Target: AMP-binding protein from Xenorhabdus bovienii (the sequence may be one domain of it): SVLRENYQQQHHKPMPVNTLIALYLDRSLEMVISILAVLKAGGAYVPISPEYPPERVDFILQDSQTPCILTQQRYLAALAEYTRSLSDRPILIAAD

Starting design, a nanobody numbered sequentially along the chain shown: EVQLVESGGGLVQAGGSLRLSCVASGITSDDHIMAWYRQPPGNERDWVATIIGSRTSYADSVKGRFTVSRDNAKNTLYLQMNSLEPEDTATYYCWDLTNLIWGQGTLVTVSS

Predicted structure:
């Protein structure tokens, strides 16, 4: 994430070519499909297990600086709470 | 550069229908992950529907009433809204995950 911050700061680009998308999904076929969809769209991903403790989730979100979390409907409310305190709240999108 | 422009909003009676359009300039791939959101007056934006390739998903509150579709030849995302209810009143936005860009929004008002 440090390299990404330096790149964005140096180049002042609104949309990096290889944007890091968080995947907050159960381990399932849905996760595999979502990974492939992000890669086909030209992005990169960081997986976040719904079983991770809150501190680990917070660290990954802060470190990745992800603009978007691709998740499942059942997790939308919880992720809204996790991200409420972030200065740049990621967009939450459900894949199911 | 990518730009998204929503249209099709307006005033409609409860039980009525509207079709929203989101025209995208600069999109060249069928693989874009796109979504519809809505922002009711005085509230935050809520997720409505997602399209990934040919797969679609819907918030429980709109499932069975709203349909998202995509016409790649016209670079246009659609939201067909049927059986509209007053609680569907909101500004509707399209979102392109691939390019991280919102449209300007189109207002839908559903009167009782």
């Amino acid at each position: 994430s440090v390299l990404r911050e330096n790149y964005q700061q140096q180049h002042h680009k609104p949309m990096p070519v290889n944007t890091l998308i968080a995947l907050y999904l159960d381990r399932s076929l849905e996760m595999v499909i979502s990974i492939l969809a992000v890669l086909k769209a030209g992005g990169a991903y960081v997986p976040i297990s719904p079983e991770y403790p809150p501190e680990r989730v917070d660290f990954i979100l802060q470190d990745s600086q992800t603009p978007c979390i691709l998740t499942q409907q059942r997790y939308l409310a919880a992720l809204a709470e996790y991200t409420r305190s972030l200065s740049d709240r990621p967009i939450l999108i459900a894949a199911d | 550069e990518v730009q998204l422009v929503e249209s099709g909003g307006g005033l409609v009676q409860a039980g009525g229908s509207l079709r929203l359009s989101c025209v995208a300039s600069g999109i060249t791939s069928d693989d874009h992950i796109m979504a519809w959101y809505r922002q009711p007056p005085g509230n935050e934006r809520d997720w409505v529907a997602t399209i990934i390739g040919s797969r679609t998903s819907y918030a429980d509150s709109v499932k069975g009433r709203f349909t998202v579709s995509r016409d790649n030849a016209k670079n246009t995302l659609y939201l067909q809204m049927n059986s509209l209810e007053p609680e569907d009143t909101a500004t509707y936005y399209c979102w392109d995950l691939t390019n991280l860009i919102w449209g300007q929004g189109t207002l839908v008002t559903v009167s009782s």

The structures and outcomes below are computed, not measured, so real binding could turn out differently.

## Trial 1: positions 55, 57 and 100

The first variant carried R55->I + S57->V + L100->N. It ranked far worse than the starting design, which therefore stayed as the working design. In that design, R55 in CDR2 formed a salt bridge with the target's E30 and lay against the target's I33, both on a helix. S57, also in CDR2, used its side chain to hydrogen-bond the backbone of A94 and touched D96. L100 in CDR3 rested on T19 and P67, in target loops. The model found no dependable placement for the variant, so its new contacts cannot be read. Isoleucine cannot pair with E30's charge, nor can valine's side chain hydrogen-bond to A94, which may have contributed. The edits came together, so none can be blamed alone.

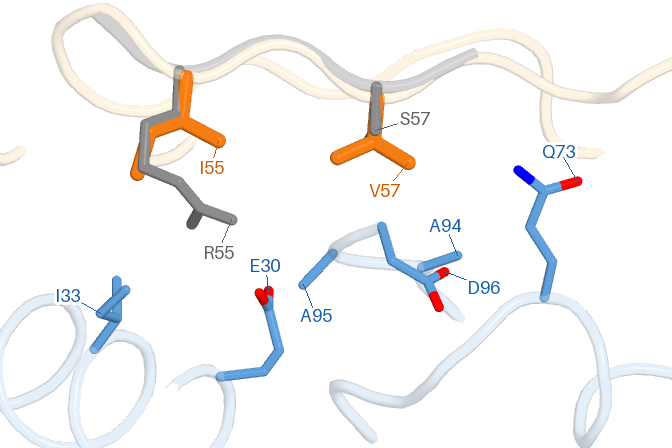
Close-up of R55->I and S57->V laid onto the earlier design's pose, with the old side chains in gray, the new ones in orange and the target's E30, I33, Q73, A94, A95 and D96 in blue. These views use one predicted model apiece and draw its polar contacts as dashes; the discussion ignores those that don't recur across predictions.

## Trial 2: position 57

The next variant made a single edit, S57->R. Its predicted affinity fell by a large margin, and the working design did not change. S57 sat where the target's strand ends, its side chain bonded to the backbone of A94 and its surface against D96. Arginine can also hydrogen-bond, and its positive charge might have been expected to suit the acidic D96, yet the model could not place this variant reliably. Arginine is much larger than serine, so size is a plausible reason. With no other edit present, the loss belongs to this one.

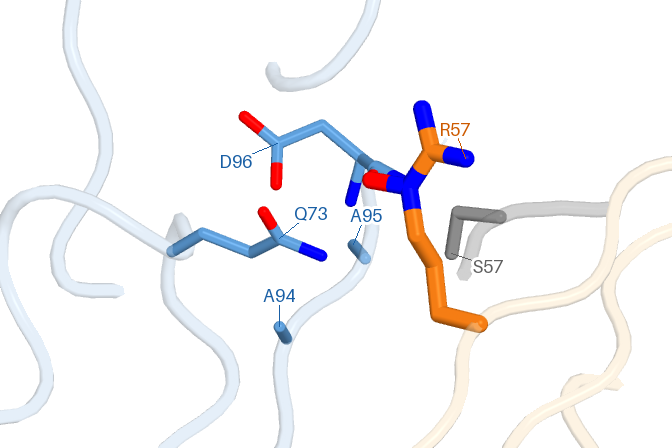
Close-up of S57->R near the target's Q73, A94, A95 and D96.

## Trial 3: positions 55 and 57

Here the variant combined R55->P + S57->A. It too ranked far worse, and neither edit was kept. The working design still had R55 paired with E30 and touching the target's I33, while the S57 side chain held the backbone of A94. No trustworthy pose emerged for the variant. Proline has no charge to offer E30, and alanine, though small, lacks serine's hydroxyl; losing those polar interactions is the likeliest explanation. The result does not show how much each edit cost.

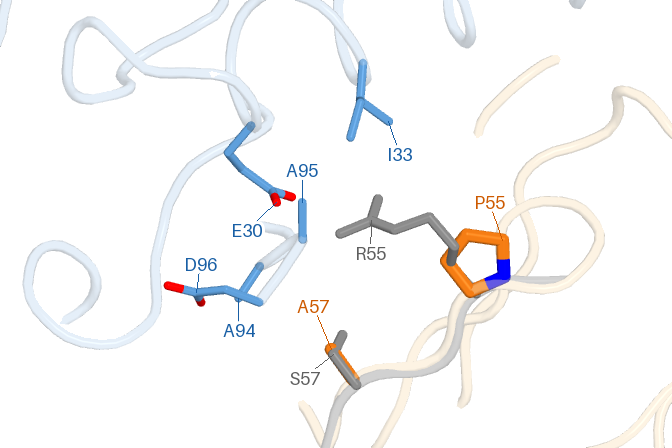
Close-up of R55->P and S57->A laid onto the earlier design's pose, beside the target's E30, I33, A94, A95 and D96.

## Trial 4: positions 57 and 59

This variant paired S57->L + A59->T. Predicted affinity dropped sharply, leaving the starting design in place. S57 was making its usual side-chain bond to A94's backbone, whereas A59, nearby in CDR2, only grazed Q73 on a target helix. The variant's position on the target could not be modelled with confidence. Leucine is bulkier than serine and cannot hydrogen-bond through its side chain, so it probably suited this spot poorly. What the threonine at 59 contributed remains unknown.

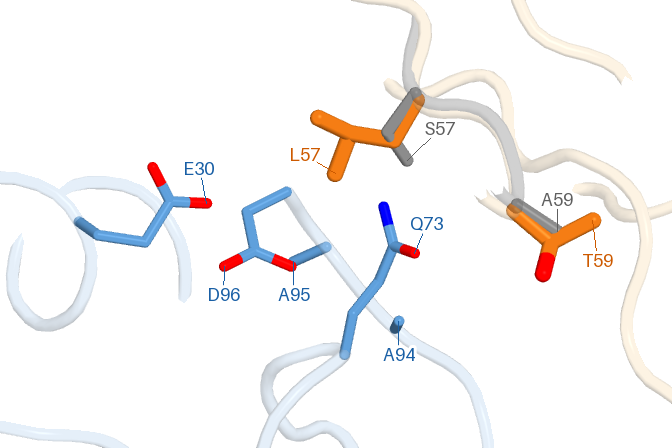
Close-up of S57->L and A59->T laid onto the earlier design's pose, with the target's E30, Q73, A94, A95 and D96.

## Trial 5: position 100

A lone edit followed, L100->D. The variant ranked far worse and was set aside. L100 had been lying against T19 and P67, a contact made by an oily side chain at the CDR3 end of the interface. After the edit, the model no longer settled on a reliable pose. Aspartate is negatively charged and gives up leucine's greasy surface, which probably made it a poor partner for P67. Because nothing else changed, this loss can be attributed to position 100.

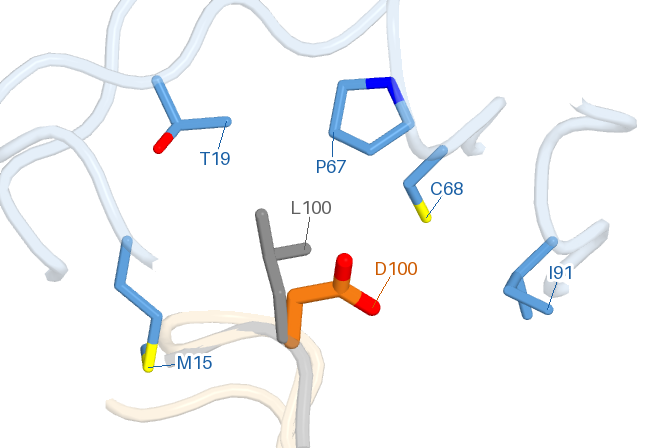
Close-up of L100->D laid onto the earlier design's pose, near the target's M15, T19, P67, C68 and I91.

## Trial 6: position 59

The edit was A59->L, on its own. This variant ranked better than the starting design and became the new working design. The contacts do not explain why. A59 had only skimmed the target's Q73, and L59 did no more than that. Elsewhere, the binder's I33 in CDR1 lost its contact with V38 on a target helix, which would not by itself suggest a gain. Leucine offers more hydrophobic surface than alanine, but the model showed no new target contact made with it. The improvement is therefore credited to the edit, with its cause left open.

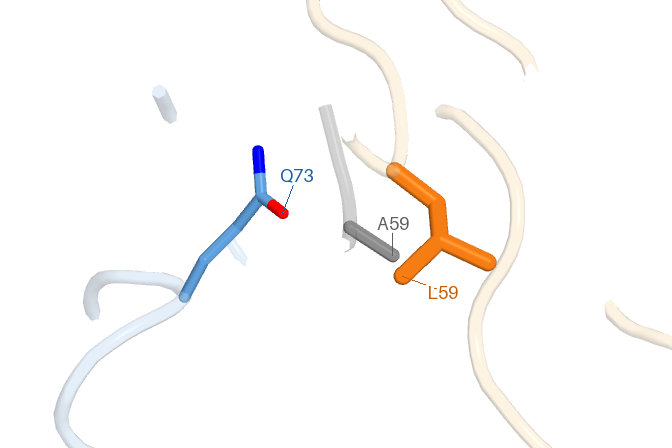
Close-up of A59->L beside the target's Q73.

## Trial 7: positions 30, 52 and 98

Built on L59, this variant added D30->Y + I52->L + T98->W. It ranked far worse, so the working design kept its original residues at all three positions. D30 in CDR1 had no steady contact with the target. I52 in CDR2 lay against the target's I33, and T98 in CDR3 shared a backbone-to-backbone hydrogen bond with M15. None of these arrangements could be followed into the variant, whose pose was unreliable. Tryptophan is far larger than threonine and may have been hard to fit, but the other edits could equally have mattered.

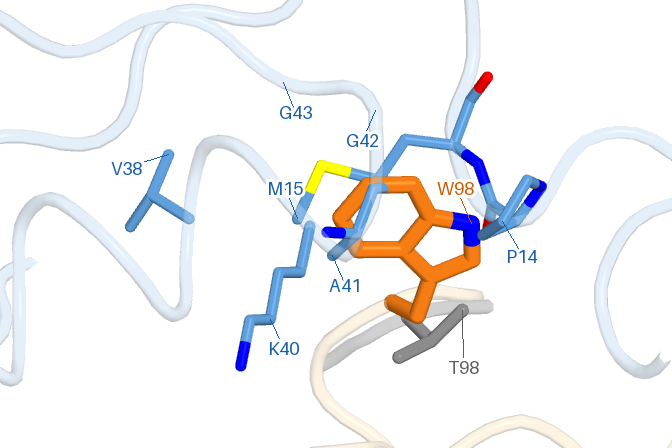
Close-up of T98->W laid onto the earlier design's pose, near the target's P14, M15, V38, K40, A41, G42 and G43.

## Trial 8: position 98

Only T98->L was tried here. The variant ranked level with the working design, and the edit was not carried forward. T98's backbone bond to M15 disappeared, while L98 gained contact with A41 on a target helix. One interaction was exchanged for another: leucine's hydrophobic side chain suited the alanine, and that may have offset the missing hydrogen bond. Unlike the tryptophan combination, this single edit left a pose the model could resolve.

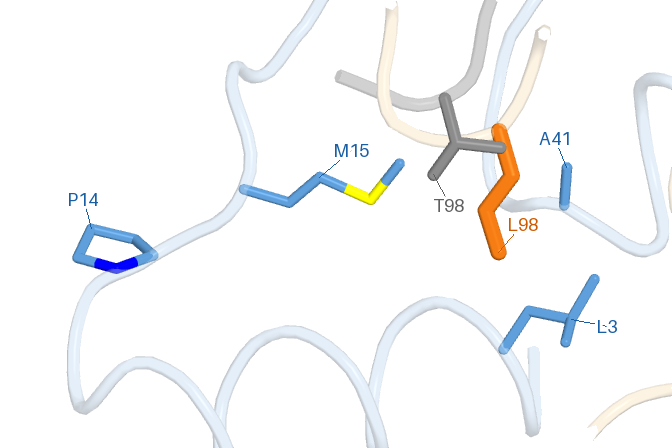
Close-up of T98->L near the target's L3, P14, M15 and A41.

## Trial 9: positions 58 and 97

Next came Y58->T + L97->M. Predicted affinity rose, and both edits joined L59 in the new working design. At position 58 in CDR2, the binder's backbone kept its hydrogen bond to Q73 despite the new side chain. In CDR3, M97 stayed against C68 on a target strand, just as L97 had; both side chains are hydrophobic, so that contact survived. The visible gain was elsewhere, a new hydrogen bond from the side chain of the binder's D60 to Q73. That bond may have helped, but the variant does not reveal which edit brought it about.

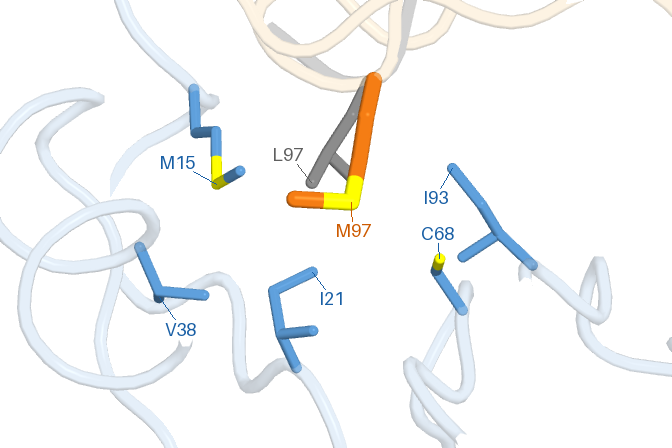
Close-up of L97->M near the target's M15, I21, V38, C68 and I93.

## Trial 10: positions 52 and 100

On the updated background, the variant carried I52->L + L100->N. It ranked far worse, and neither edit was adopted. I52 now lay only lightly against A37 and A95, while L100 rested on P16 and P67. The model lost any reliable view of how the variant bound. Asparagine is polar where leucine had met the prolines with a hydrophobic surface, which offers one possible reason. The I52->L edit could also have been responsible, and this pairing cannot separate them.

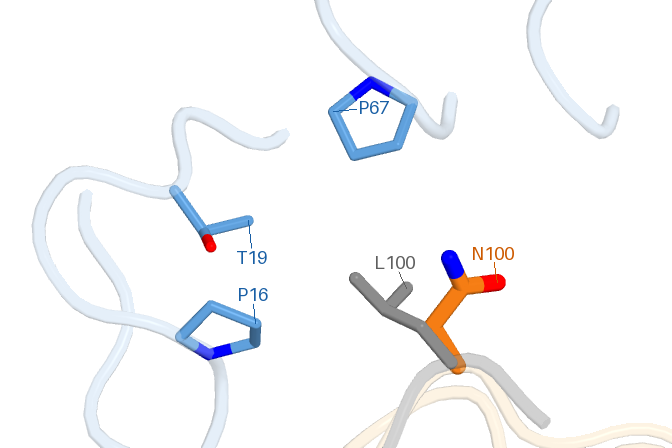
Close-up of L100->N laid onto the earlier design's pose, beside the target's P16, T19 and P67.

## Trial 11: positions 98, 99 and 100

This variant rewrote a stretch of CDR3 with T98->N + N99->S + L100->S. It ranked worse, though not by the large margin seen in many other variants, and the working design stood. N98 kept T98's contact with A41 and added a side-chain hydrogen bond to that residue's backbone. S99 lost N99's faint touch on K13 and P14. S100 retained only a slight contact with P67 and none with P16. Serine's small, polar side chain probably could not replace leucine there. Other contacts shifted as well: Y37 reached I93 and I52 reached L70, but A35 and T50 both let go of I93. The loss cannot be pinned on one edit.

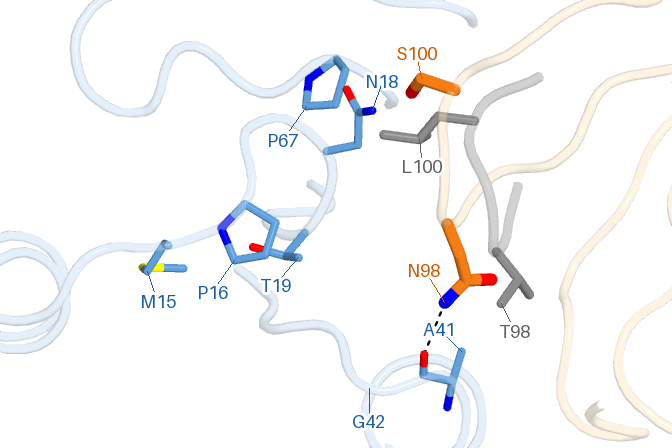
Close-up of T98->N and L100->S near the target's M15, P16, N18, T19, A41, G42 and P67.

## Trial 12: positions 52 and 54

The edits were I52->L + S54->E, both in CDR2. Predicted affinity fell a long way, so isoleucine and serine remained. I52 had light contact with A37 and A95; S54 had no lasting contact with the target. The variant gave no pose firm enough to interpret. Leucine and isoleucine are similar in size and equally hydrophobic, so simple chemistry does not account for the result, and the new glutamate cannot be ruled out as a cause.

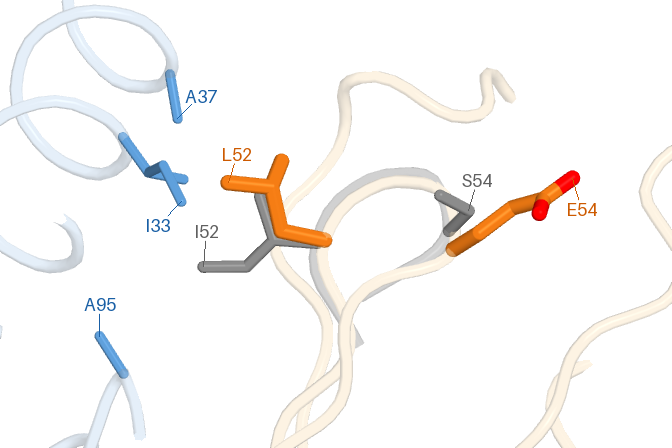
Close-up of I52->L and S54->E with the target's I33, A37 and A95.

## Trial 13: positions 35 and 100

A35->L + L100->I came next. The variant ranked far worse, and the working design was unchanged. A35 in CDR1 lay against I93 on a target strand, and L100 still touched P16 and P67. Where the variant would sit was left unresolved. Leucine takes up more room than alanine, so crowding near I93 is possible. Isoleucine preserved the hydrophobic character of position 100, but its separate effect is hidden by the paired edit.

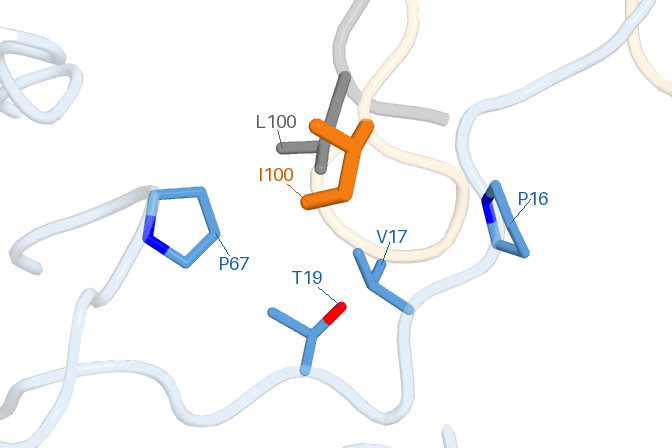
Close-up of L100->I near the target's P16, V17, T19 and P67.

## Trial 14: positions 52, 98 and 99

This variant combined I52->E + T98->S + N99->L. It ranked far worse, and all of its edits were dropped. Before the change, I52 lightly touched A37 and A95, T98 met A41, and N99 brushed K13 and P14. Afterwards, no set of contacts could be trusted. Glutamate put a negative charge beside the small, nonpolar A37 and A95, a plausible source of trouble, although the CDR3 edits may have shared in it.

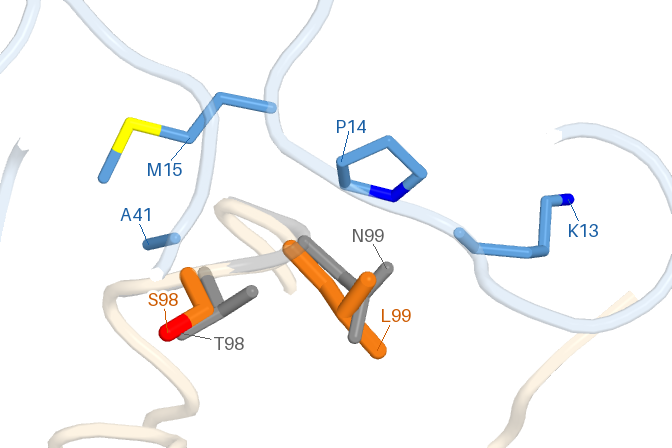
Close-up of T98->S and N99->L laid onto the earlier design's pose, near the target's K13, P14, M15 and A41.

## Trial 15: position 52

I52->L was then tested alone. The variant still ranked far worse, and I52 stayed. This showed that, on this background, the leucine edit was enough to cause a large predicted loss without any partner. Its light contacts with A37 and A95 gave way to an unreliable pose. The contacts do not say why so conservative a swap cost so much; the two side chains differ mainly in where they branch.

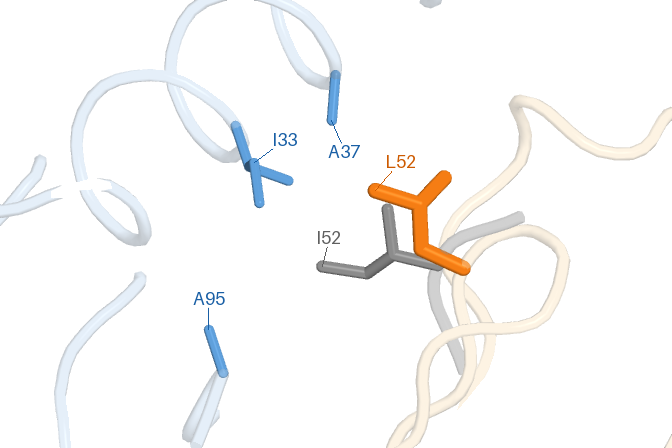
Close-up of I52->L laid onto the earlier design's pose, with the target's I33, A37 and A95.

## Trial 16: positions 52, 54 and 98

The variant joined I52->M + S54->E + T98->L. It ranked better, and all three edits entered the working design. M52 made a firmer contact with A37 than I52 had, while E54, like S54, had no steady target contact. L98 touched T19, A41 and G43, and its backbone gained a hydrogen bond to T19. The binder's I33 also met V38 and A41, though L100 lost P16. The added hydrophobic contact probably helped, but credit cannot be divided among the edits.

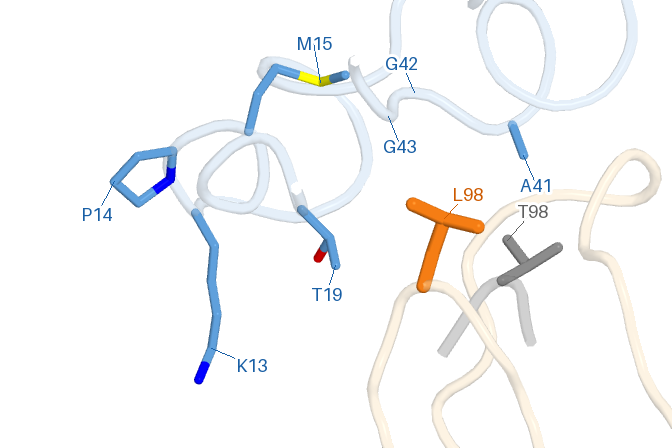
Close-up of T98->L near the target's K13, P14, M15, T19, A41, G42 and G43.

## The resulting design

The best design overall was this last variant, carrying I52->M, S54->E, Y58->T, A59->L, L97->M and T98->L. It ranked far better than the starting design, with a confidently predicted interface.

Final design: EVQLVESGGGLVQAGGSLRLSCVASGITSDDHIMAWYRQPPGNERDWVATIMGERTSTLDSVKGRFTVSRDNAKNTLYLQMNSLEPEDTATYYCWDMLNLIWGQGTLVTVSS

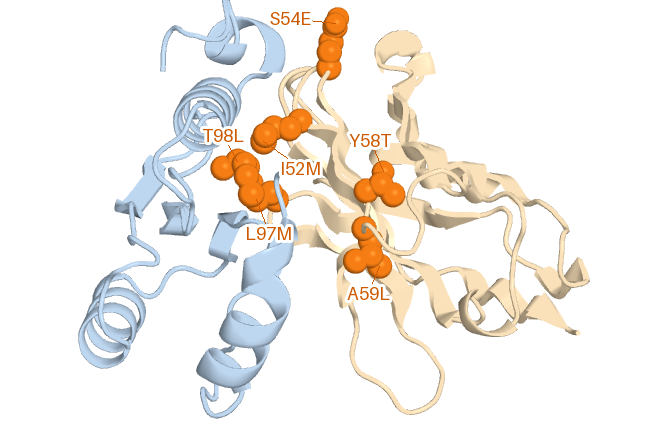
The whole final complex, with the target in pale blue, the binder in pale orange and the side chains that differ from the start shown as orange spheres.

## What this target wants from a binder

The predictions favor a small, hydroxyl-bearing serine at 57, facing A94 and D96. Arginine failed there alone; valine, alanine and leucine failed in combinations. Keeping R55 opposite E30 also looks sensible, although its replacements were only tested alongside changes at 57.

Position 100 favors leucine against T19 and P67. Aspartate alone was predicted to be very costly, and asparagine, serine and isoleucine appeared only in losing combinations. Position 98 accepts threonine or leucine, with leucine's contact with A41 recurring. Position 97 suits a hydrophobic leucine or methionine facing C68.

At 52, isoleucine and methionine were workable but leucine was not, so hydrophobicity alone is a poor guide; glutamate is a doubtful choice. Leucine at 59 was favored for reasons the contacts do not show. Position 58 can change its side chain while its backbone holds Q73, and 35 is probably best kept small.

Several partners were never edited: D31 beside K40, E44 paired with R89, W47 against Q73, L76, I93 and A94, and Y37, W95 and W102 around I91. Their modelled contacts argue for leaving them alone, but no variant tested that.